Scientist: The site on nucleoside diphosphate kinase includes the enzyme's catalytic histidine, and the binder is a nanobody, numbered sequentially like the target.

Target: MERTFLAIKPDGVQRGLVGEIIRRFETKGFTLVGLKFLQVSKELAEQHYGVHRERPFFPSLVEFITSGPVVAMVWEGDGVIASARKIIGATNPLTAEPGTIRGDFGINIGRNLIHGSDAPETAQKEVSLWFTDAELVNWQPHLTPWLHE

Starting nanobody: QVQLQESGGGLVQAGGSLRLSCATSTHLSSIYEVAWFRQAPGKEREFVAVLLLQTGKTDYANSVKNRFTISRDNAKNTVYLQMNSLKPEDTAVYYCAAIDADDYDENNMDFSNWGQGTQVTVSS

Predicted starting complex, target first:
Amino acid sequence: MERTFLAIKPDGVQRGLVGEIIRRFETKGFTLVGLKFLQVSKELAEQHYGVHRERPFFPSLVEFITSGPVVAMVWEGDGVIASARKIIGATNPLTAEPGTIRGDFGINIGRNLIHGSDAPETAQKEVSLWFTDAELVNWQPHLTPWLHE
Amino acid sequence: QVQLQESGGGLVQAGGSLRLSCATSTHLSSIYEVAWFRQAPGKEREFVAVLLLQTGKTDYANSVKNRFTISRDNAKNTVYLQMNSLKPEDTAVYYCAAIDADDYDENNMDFSNWGQGTQVTVSS
């Protein structure tokens, strides 16, 4: 079963959007298998953004993600990686479609609320980076026969 | 897909100035980031300057701080690199590179669009 990593960033938390964001993934029918509210350490931020270490604005990326608490999540379901990014919407919130998280709630590309894994390989790396196996929950919701034929 | 074309290179004496232009095929509002890089013969390509077009934030390599300025003209769809107090070690091919606003992703910030380069030669 495919898993993706999602993180509600400090702006999403400060704007009080945590419950609404979780609602959108839950009501879509994906299964929550990991959830943490945390202050991101500099070390974790640098590992998460590590492929961008040589980028001119790397220190600003680290500074922002560590500027306040984050909600880290792992969601499970067929096609969840691509589907979650559609629910999130385009990177630029002003061009994101109405009905997406970014289209409904964002107005600035530098304050775009949420991160989602972009591919299966990065999803596996991000889940392993942010969560231990003990922090992930294996369970089966009773709704599966009503979501899948 | 944004296309980029550099111009404005040439031969200049040490202490002189040049202004490089990076013309874009799309309006600058559709671009997230434009950067200048340079590559001297036998050396790796190195970062020079960057402009975030959505916010106006800039950054520079330490070797060019206070001598080079990146700027833009929205009406001309052009990003500039003003190079002052030029030194022989500034001799290189200068490239502009861009990330479209719709292609930007915090997980993958690689420049996907590059110009062909313009030669800058600083004589002593």

What does Y32N+N108T do to the nanobody?

Colleague: Predicted affinity falls. Like every structure and outcome here, that is computed, not measured. Binder Y32 in CDR1 rests on target I109, while binder N108 in CDR3 only grazes target H52 and D118. The variant has no reliable pose, though losing the aromatic contact may matter. The start remains the reference, our best design so far.

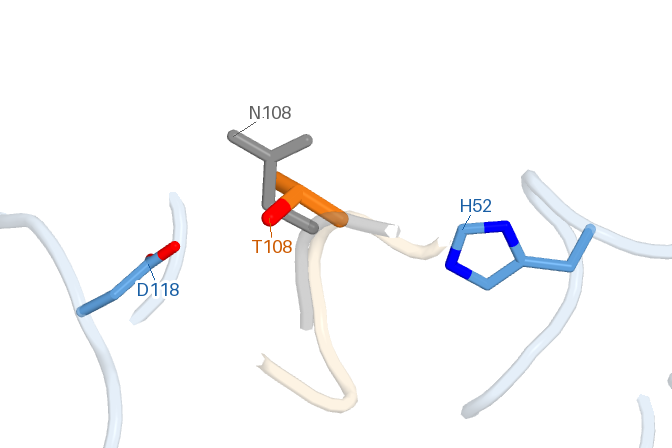
N108T near target H52 and D118, with the old side chain gray, the new one orange and target residues blue. In every panel, a dashed line is a polar contact in that particular model; the text follows the consensus of the predictions, so the two can differ.

Scientist: What about A97D+D102E+E106N in CDR3?

Colleague: It is superior by the score and becomes the reference. The pose shifts, and D97 forms a salt bridge with target R55, where alanine had no steady contact. E102 trades a hydrogen bond to target T95 for bonds to T91. N106 gives up glutamate's salt bridge to target K9 but bonds to R85 and lies against D118, where a neutral amide plausibly fits better than an acid. No single mutation can take the credit.

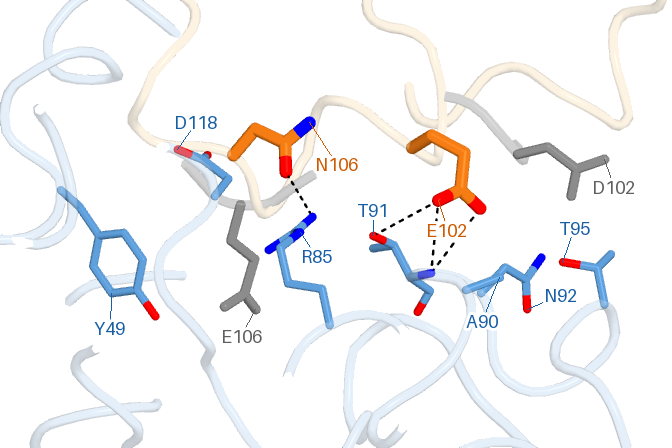
E106N and D102E with target R85, T91, T95 and D118.

Scientist: And N107D+N108G?

Colleague: Predicted affinity falls sharply, with no dependable pose. In the reference, binder N107 hydrogen-bonds to the target's H52, E126 and H48 backbone, and binder N108 bonds to D118 through its backbone. Aspartate would put negative charge near the target's acids, and glycine may loosen the loop.

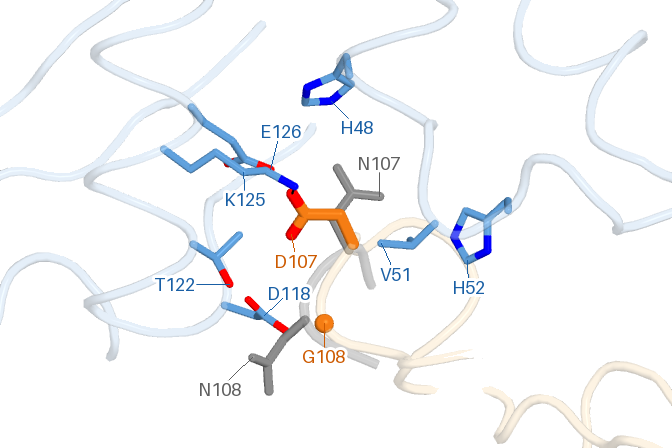
N107D and N108G with target H48, H52, D118 and E126.

Scientist: How does Y104N+D105S+M109L fare?

Colleague: It is inferior by the score. Binder Y104 sits against target F57, L61, T91 and I109, and D105 pairs with target K9 and R102. The variant docks differently, with N104 reaching target H52 and E126, and S105 reaching D118. These polar contacts apparently cannot replace the ring and the charge. Binder position 109 has no steady partner either way.

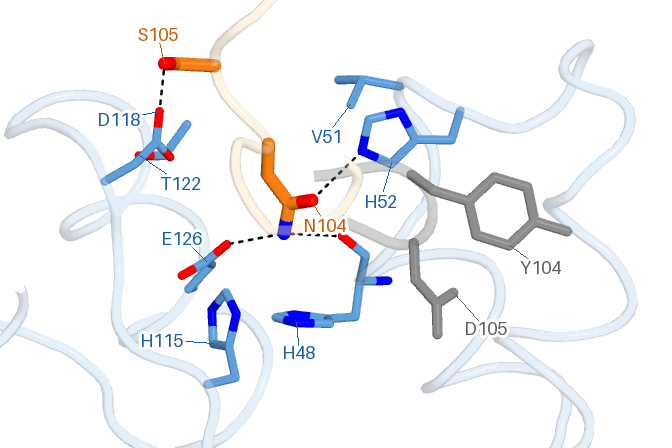
Y104N and D105S with target H52, D118 and E126, the old binder laid onto the new pose.

Scientist: Then E102W+Y104N+D105L?

Colleague: That is predicted to be strongly deleterious, and no convincing pose emerges. It removes the side chains that bond to target T91, cover the hydrophobic patch around F57 and pair with K9 and R102.

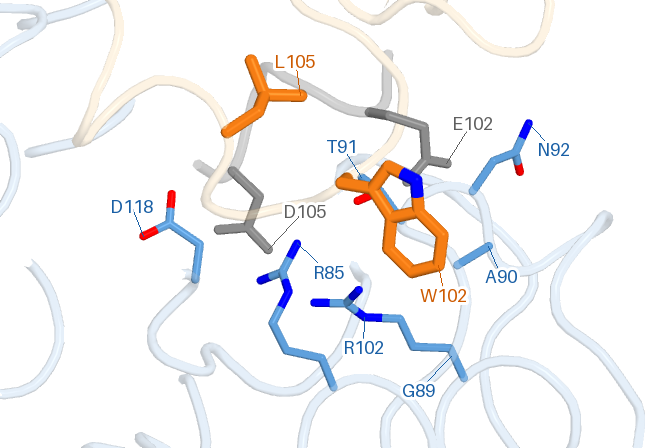
E102W and D105L with target R85, T91 and R102.

Scientist: What happens with E102D+D103E?

Colleague: Predicted affinity falls, although both charges are preserved. Binder E102 bonds to target T91, whereas the shorter D102 scarcely reaches it, suggesting that length matters in this pose. Position 103 only brushes target H52 with either acid.

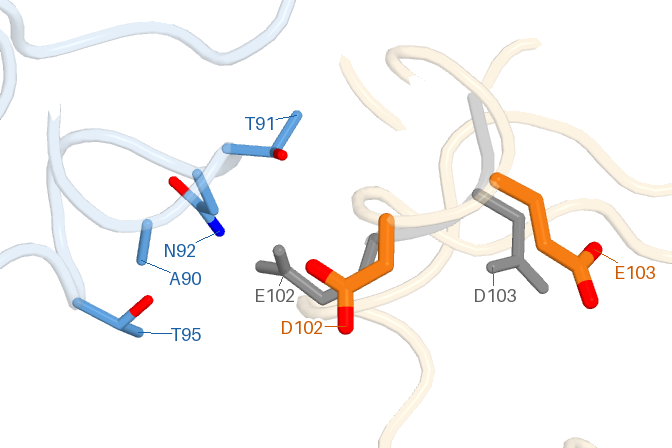
E102D and D103E with target A90, T91 and N92.

Scientist: And V50L+D103S+F111I?

Colleague: The score rates it inferior. Binder V50 in CDR2 rests on target P56, but leucine makes no steady contact, and binder E102 stops packing against T91. Positions 103 and 111 stay marginal, so the lost packing is a plausible cause.

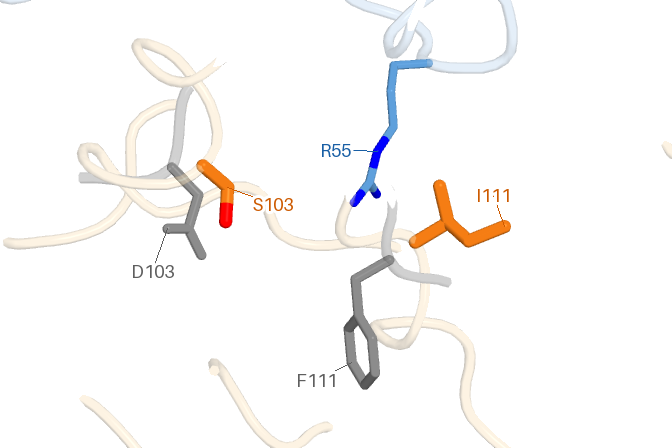
F111I and D103S, with target R55 drawn.

Scientist: What does D97W+D105S do?

Colleague: Predicted affinity drops steeply, and the pose is unresolved. Neither replacement carries the negative charge that pairs binder D97 with target R55, or D105 with target K9 and R102.

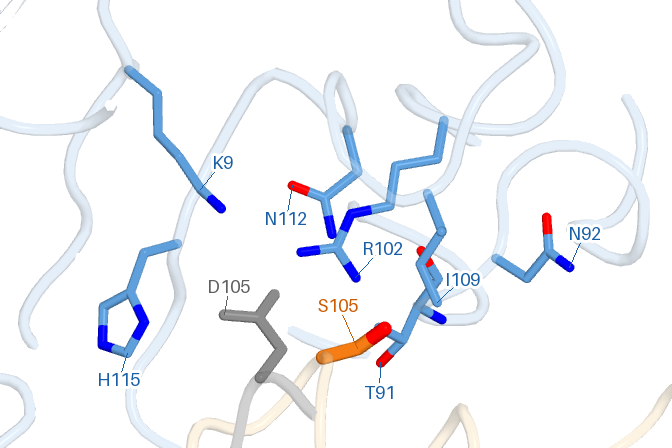
D105S with target K9, R102 and N112, the variant laid onto the earlier pose.

Scientist: How about E33P+Y104K?

Colleague: It is far inferior by the score, without a trustworthy pose. Binder E33 lies against target P56 and F57, and proline could distort CDR1 there. Lysine would put a charge on the hydrophobic patch that Y104 covers.

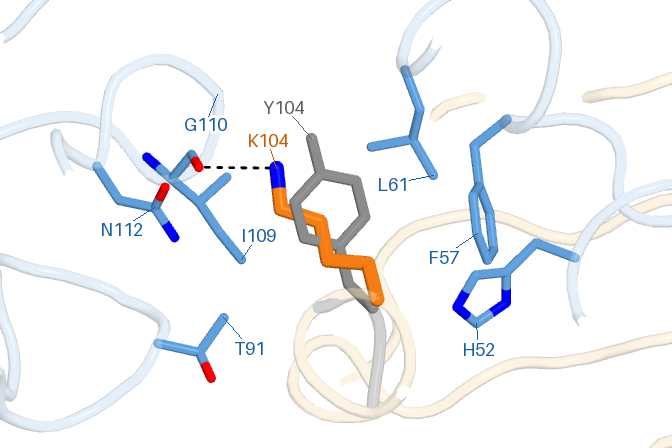
Y104K with target F57, L61, T91 and I109.

Scientist: And Y32F+N107H?

Colleague: The pair is predicted to be deleterious. Binder F32 keeps tyrosine's contacts with target F57 and I109. H107 adds packing against target H48, Y49 and the catalytic H115, but lacks asparagine's bond to H52. Binder E102 also loses contacts with T91, and D105 its bridge to K9, so the bulkier ring may displace the loop.

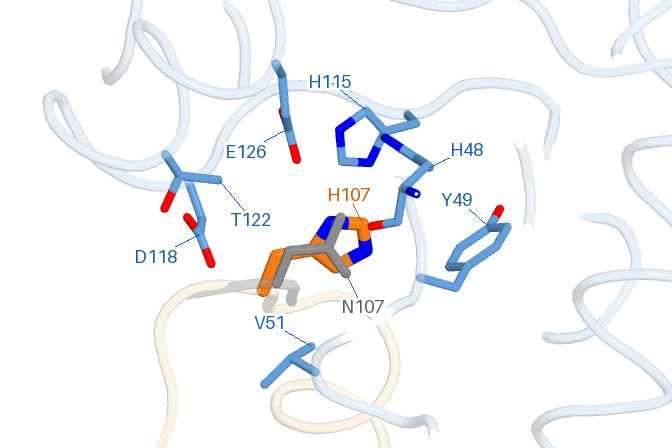
N107H with target H48, Y49, H115 and E126.

Scientist: What about Y104T+D105S+N106T?

Colleague: Predicted affinity falls a long way, and no pose is credible. These small hydroxyl side chains probably cannot reproduce the ring's packing, the acid's salt bridges or N106's bond to target R85.

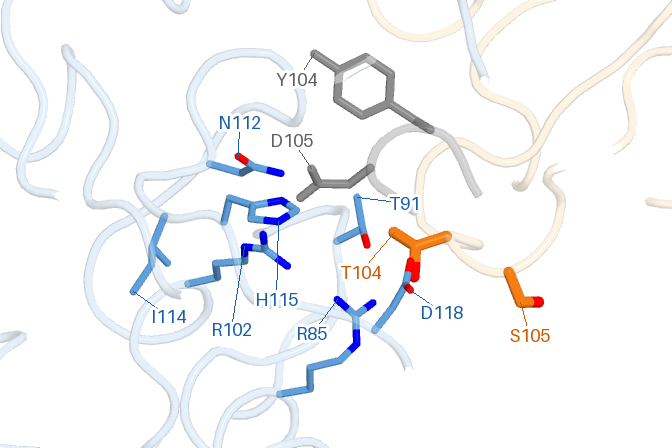
Y104T and D105S with target R85, T91 and R102, the variant laid onto the earlier pose.

Scientist: How does A101L+Y104W fare?

Colleague: Predicted affinity rises, making this candidate the reference. Binder L101 settles against target T91 and I109, which alanine hardly reached, and W104 keeps tyrosine's partners with a broader ring. Better hydrophobic coverage probably outweighs the lost contacts, which include D105's bridge to target K9 and E102's packing on T91. Binder D105 also gains a bond to T91.

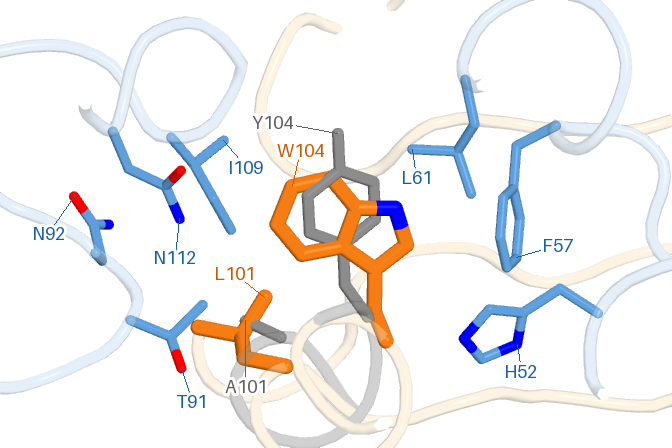
Y104W and A101L with target F57, L61, T91 and I109.

Scientist: Then D97F+S112P?

Colleague: This is predicted to be highly deleterious. Both binder positions engage target R55, D97 by a salt bridge and S112 by a hydrogen bond. Phenylalanine merely leans on the arginine, and proline has no steady contact. Some packing on target P56 and F57 goes too.

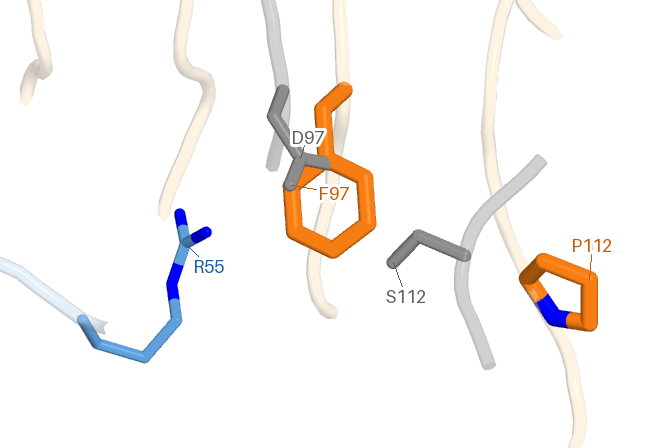
D97F and S112P beside target R55.

Scientist: And Y32W+N106F?

Colleague: By the score it is much inferior, with no reliable pose. Tryptophan may crowd binder Y32's place against target F57, and phenylalanine cannot make N106's hydrogen bond to target R85.

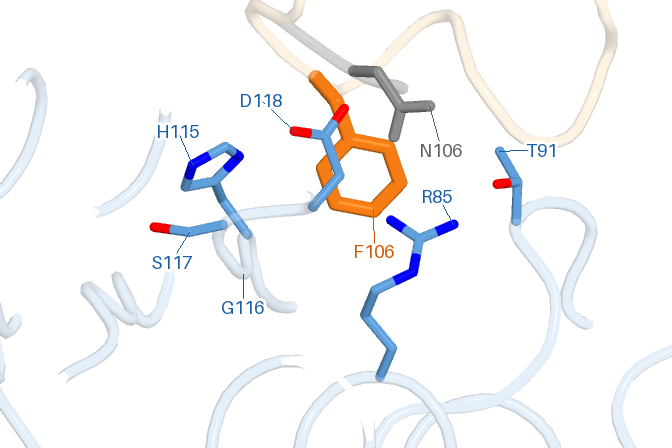
N106F with target R85, H115 and D118.

Scientist: What does Q54Y+S112E do?

Colleague: It is predicted to be beneficial and becomes the reference. In CDR2, Y54 keeps glutamine's contact with target I109 but drops its bond to N92. Binder E112 only skims target R55, where serine made a bond. Binder N107 gains bonds to target H52 and D118, while D105 loses one to target N112. The ring may suit I109, but these contacts do not clearly explain the gain.

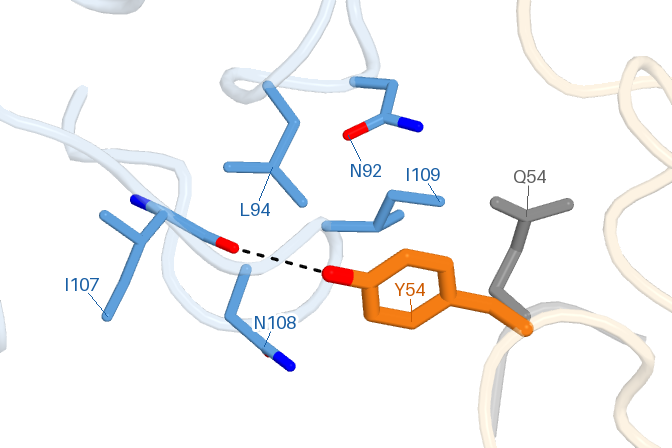
Q54Y with target N92, L94 and I109.

Scientist: How about D97G+N106Q+F111Y?

Colleague: Predicted affinity falls sharply. Glycine abandons target R55, and Q106 keeps asparagine's hydrogen bonds but no longer rests on target D118. Binder Y111 now packs against R55, and E33 takes over the salt bridge while leaving target P56 and F57. That rearrangement seems a poor substitute for D97.

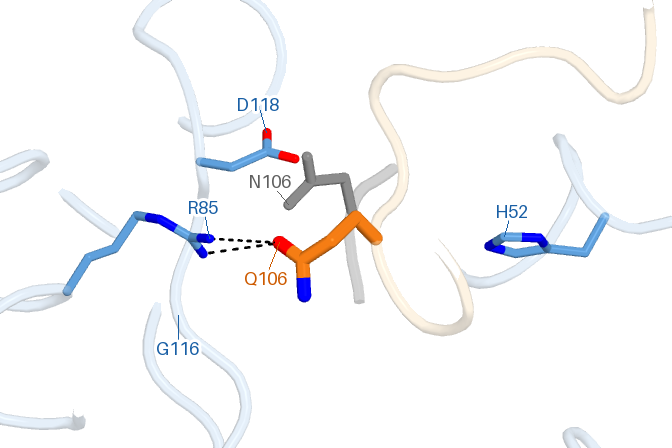
N106Q with target H52, R85 and D118.

Scientist: And Y54Q+D97A+N107D?

Colleague: It is far inferior by the score, and its pose is uncertain. Restoring the starting residues at 54 and 97 removes the ring on target I109 and the acid paired with R55. Aspartate at 107 also cannot donate asparagine's hydrogen bond to target E126.

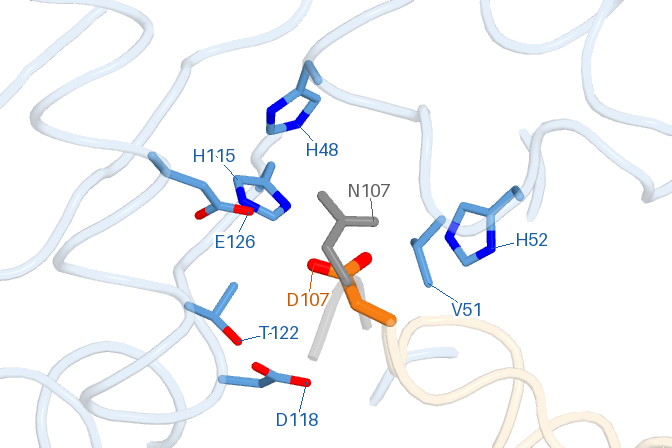
N107D with target H48, H52, D118 and E126.

Scientist: What about N106Q+N108W?

Colleague: The prediction is strongly deleterious. Binder Q106 still touches target D118 but loses the bonds to H52 and R85. W108 gives up asparagine's bonds to D118 and merely grazes target V51, and binder N107 lets go of H52. This polar stretch appears to have little room for larger side chains.

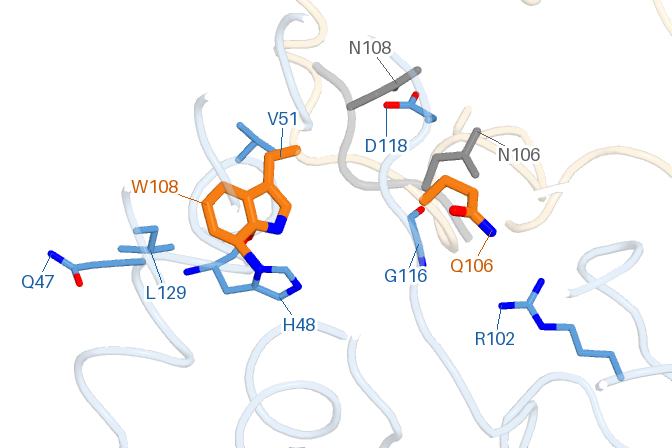
N108W and N106Q with target V51 and D118, the old binder laid onto the new pose.

Scientist: Which design is best overall?

Colleague: The one carrying Q54Y+A97D+A101L+D102E+Y104W+E106N+S112E. It is far superior to the start by the score, with a moderately confident predicted interface.

Its sequence: QVQLQESGGGLVQAGGSLRLSCATSTHLSSIYEVAWFRQAPGKEREFVAVLLLYTGKTDYANSVKNRFTISRDNAKNTVYLQMNSLKPEDTAVYYCDAIDLEDWDNNNMDFENWGQGTQVTVSS

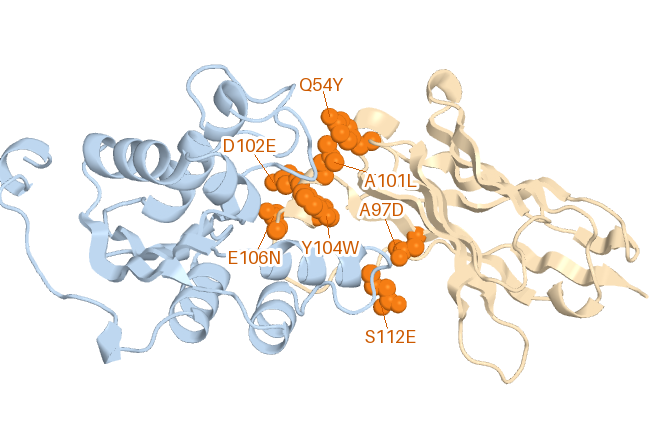
The final complex, target pale blue and binder pale orange, with side chains that differ from the start as orange spheres.

Scientist: So what does this target want from a binder?

Colleague: The predictions favor hydrophobic cover for the target's F57, L61, T91 and I109, supplied by a large aromatic at binder position 104, with L101, I99, Y32 and Y54 around it. Binder E33, V50 and framework F37 cover target P56. Acids at binder positions 97 and 105 pair with target R55 and R102. Asparagines at 106, 107 and 108 provide compact hydrogen-bonding groups for target R85, H48, H52, D118 and E126.

Because mutations come in groups, individual preferences remain inferences. Still, the predictions argue against removing either acid, putting a small or charged residue at 104, enlarging the asparagines, or placing a negative charge at 107 beside the target's own acids.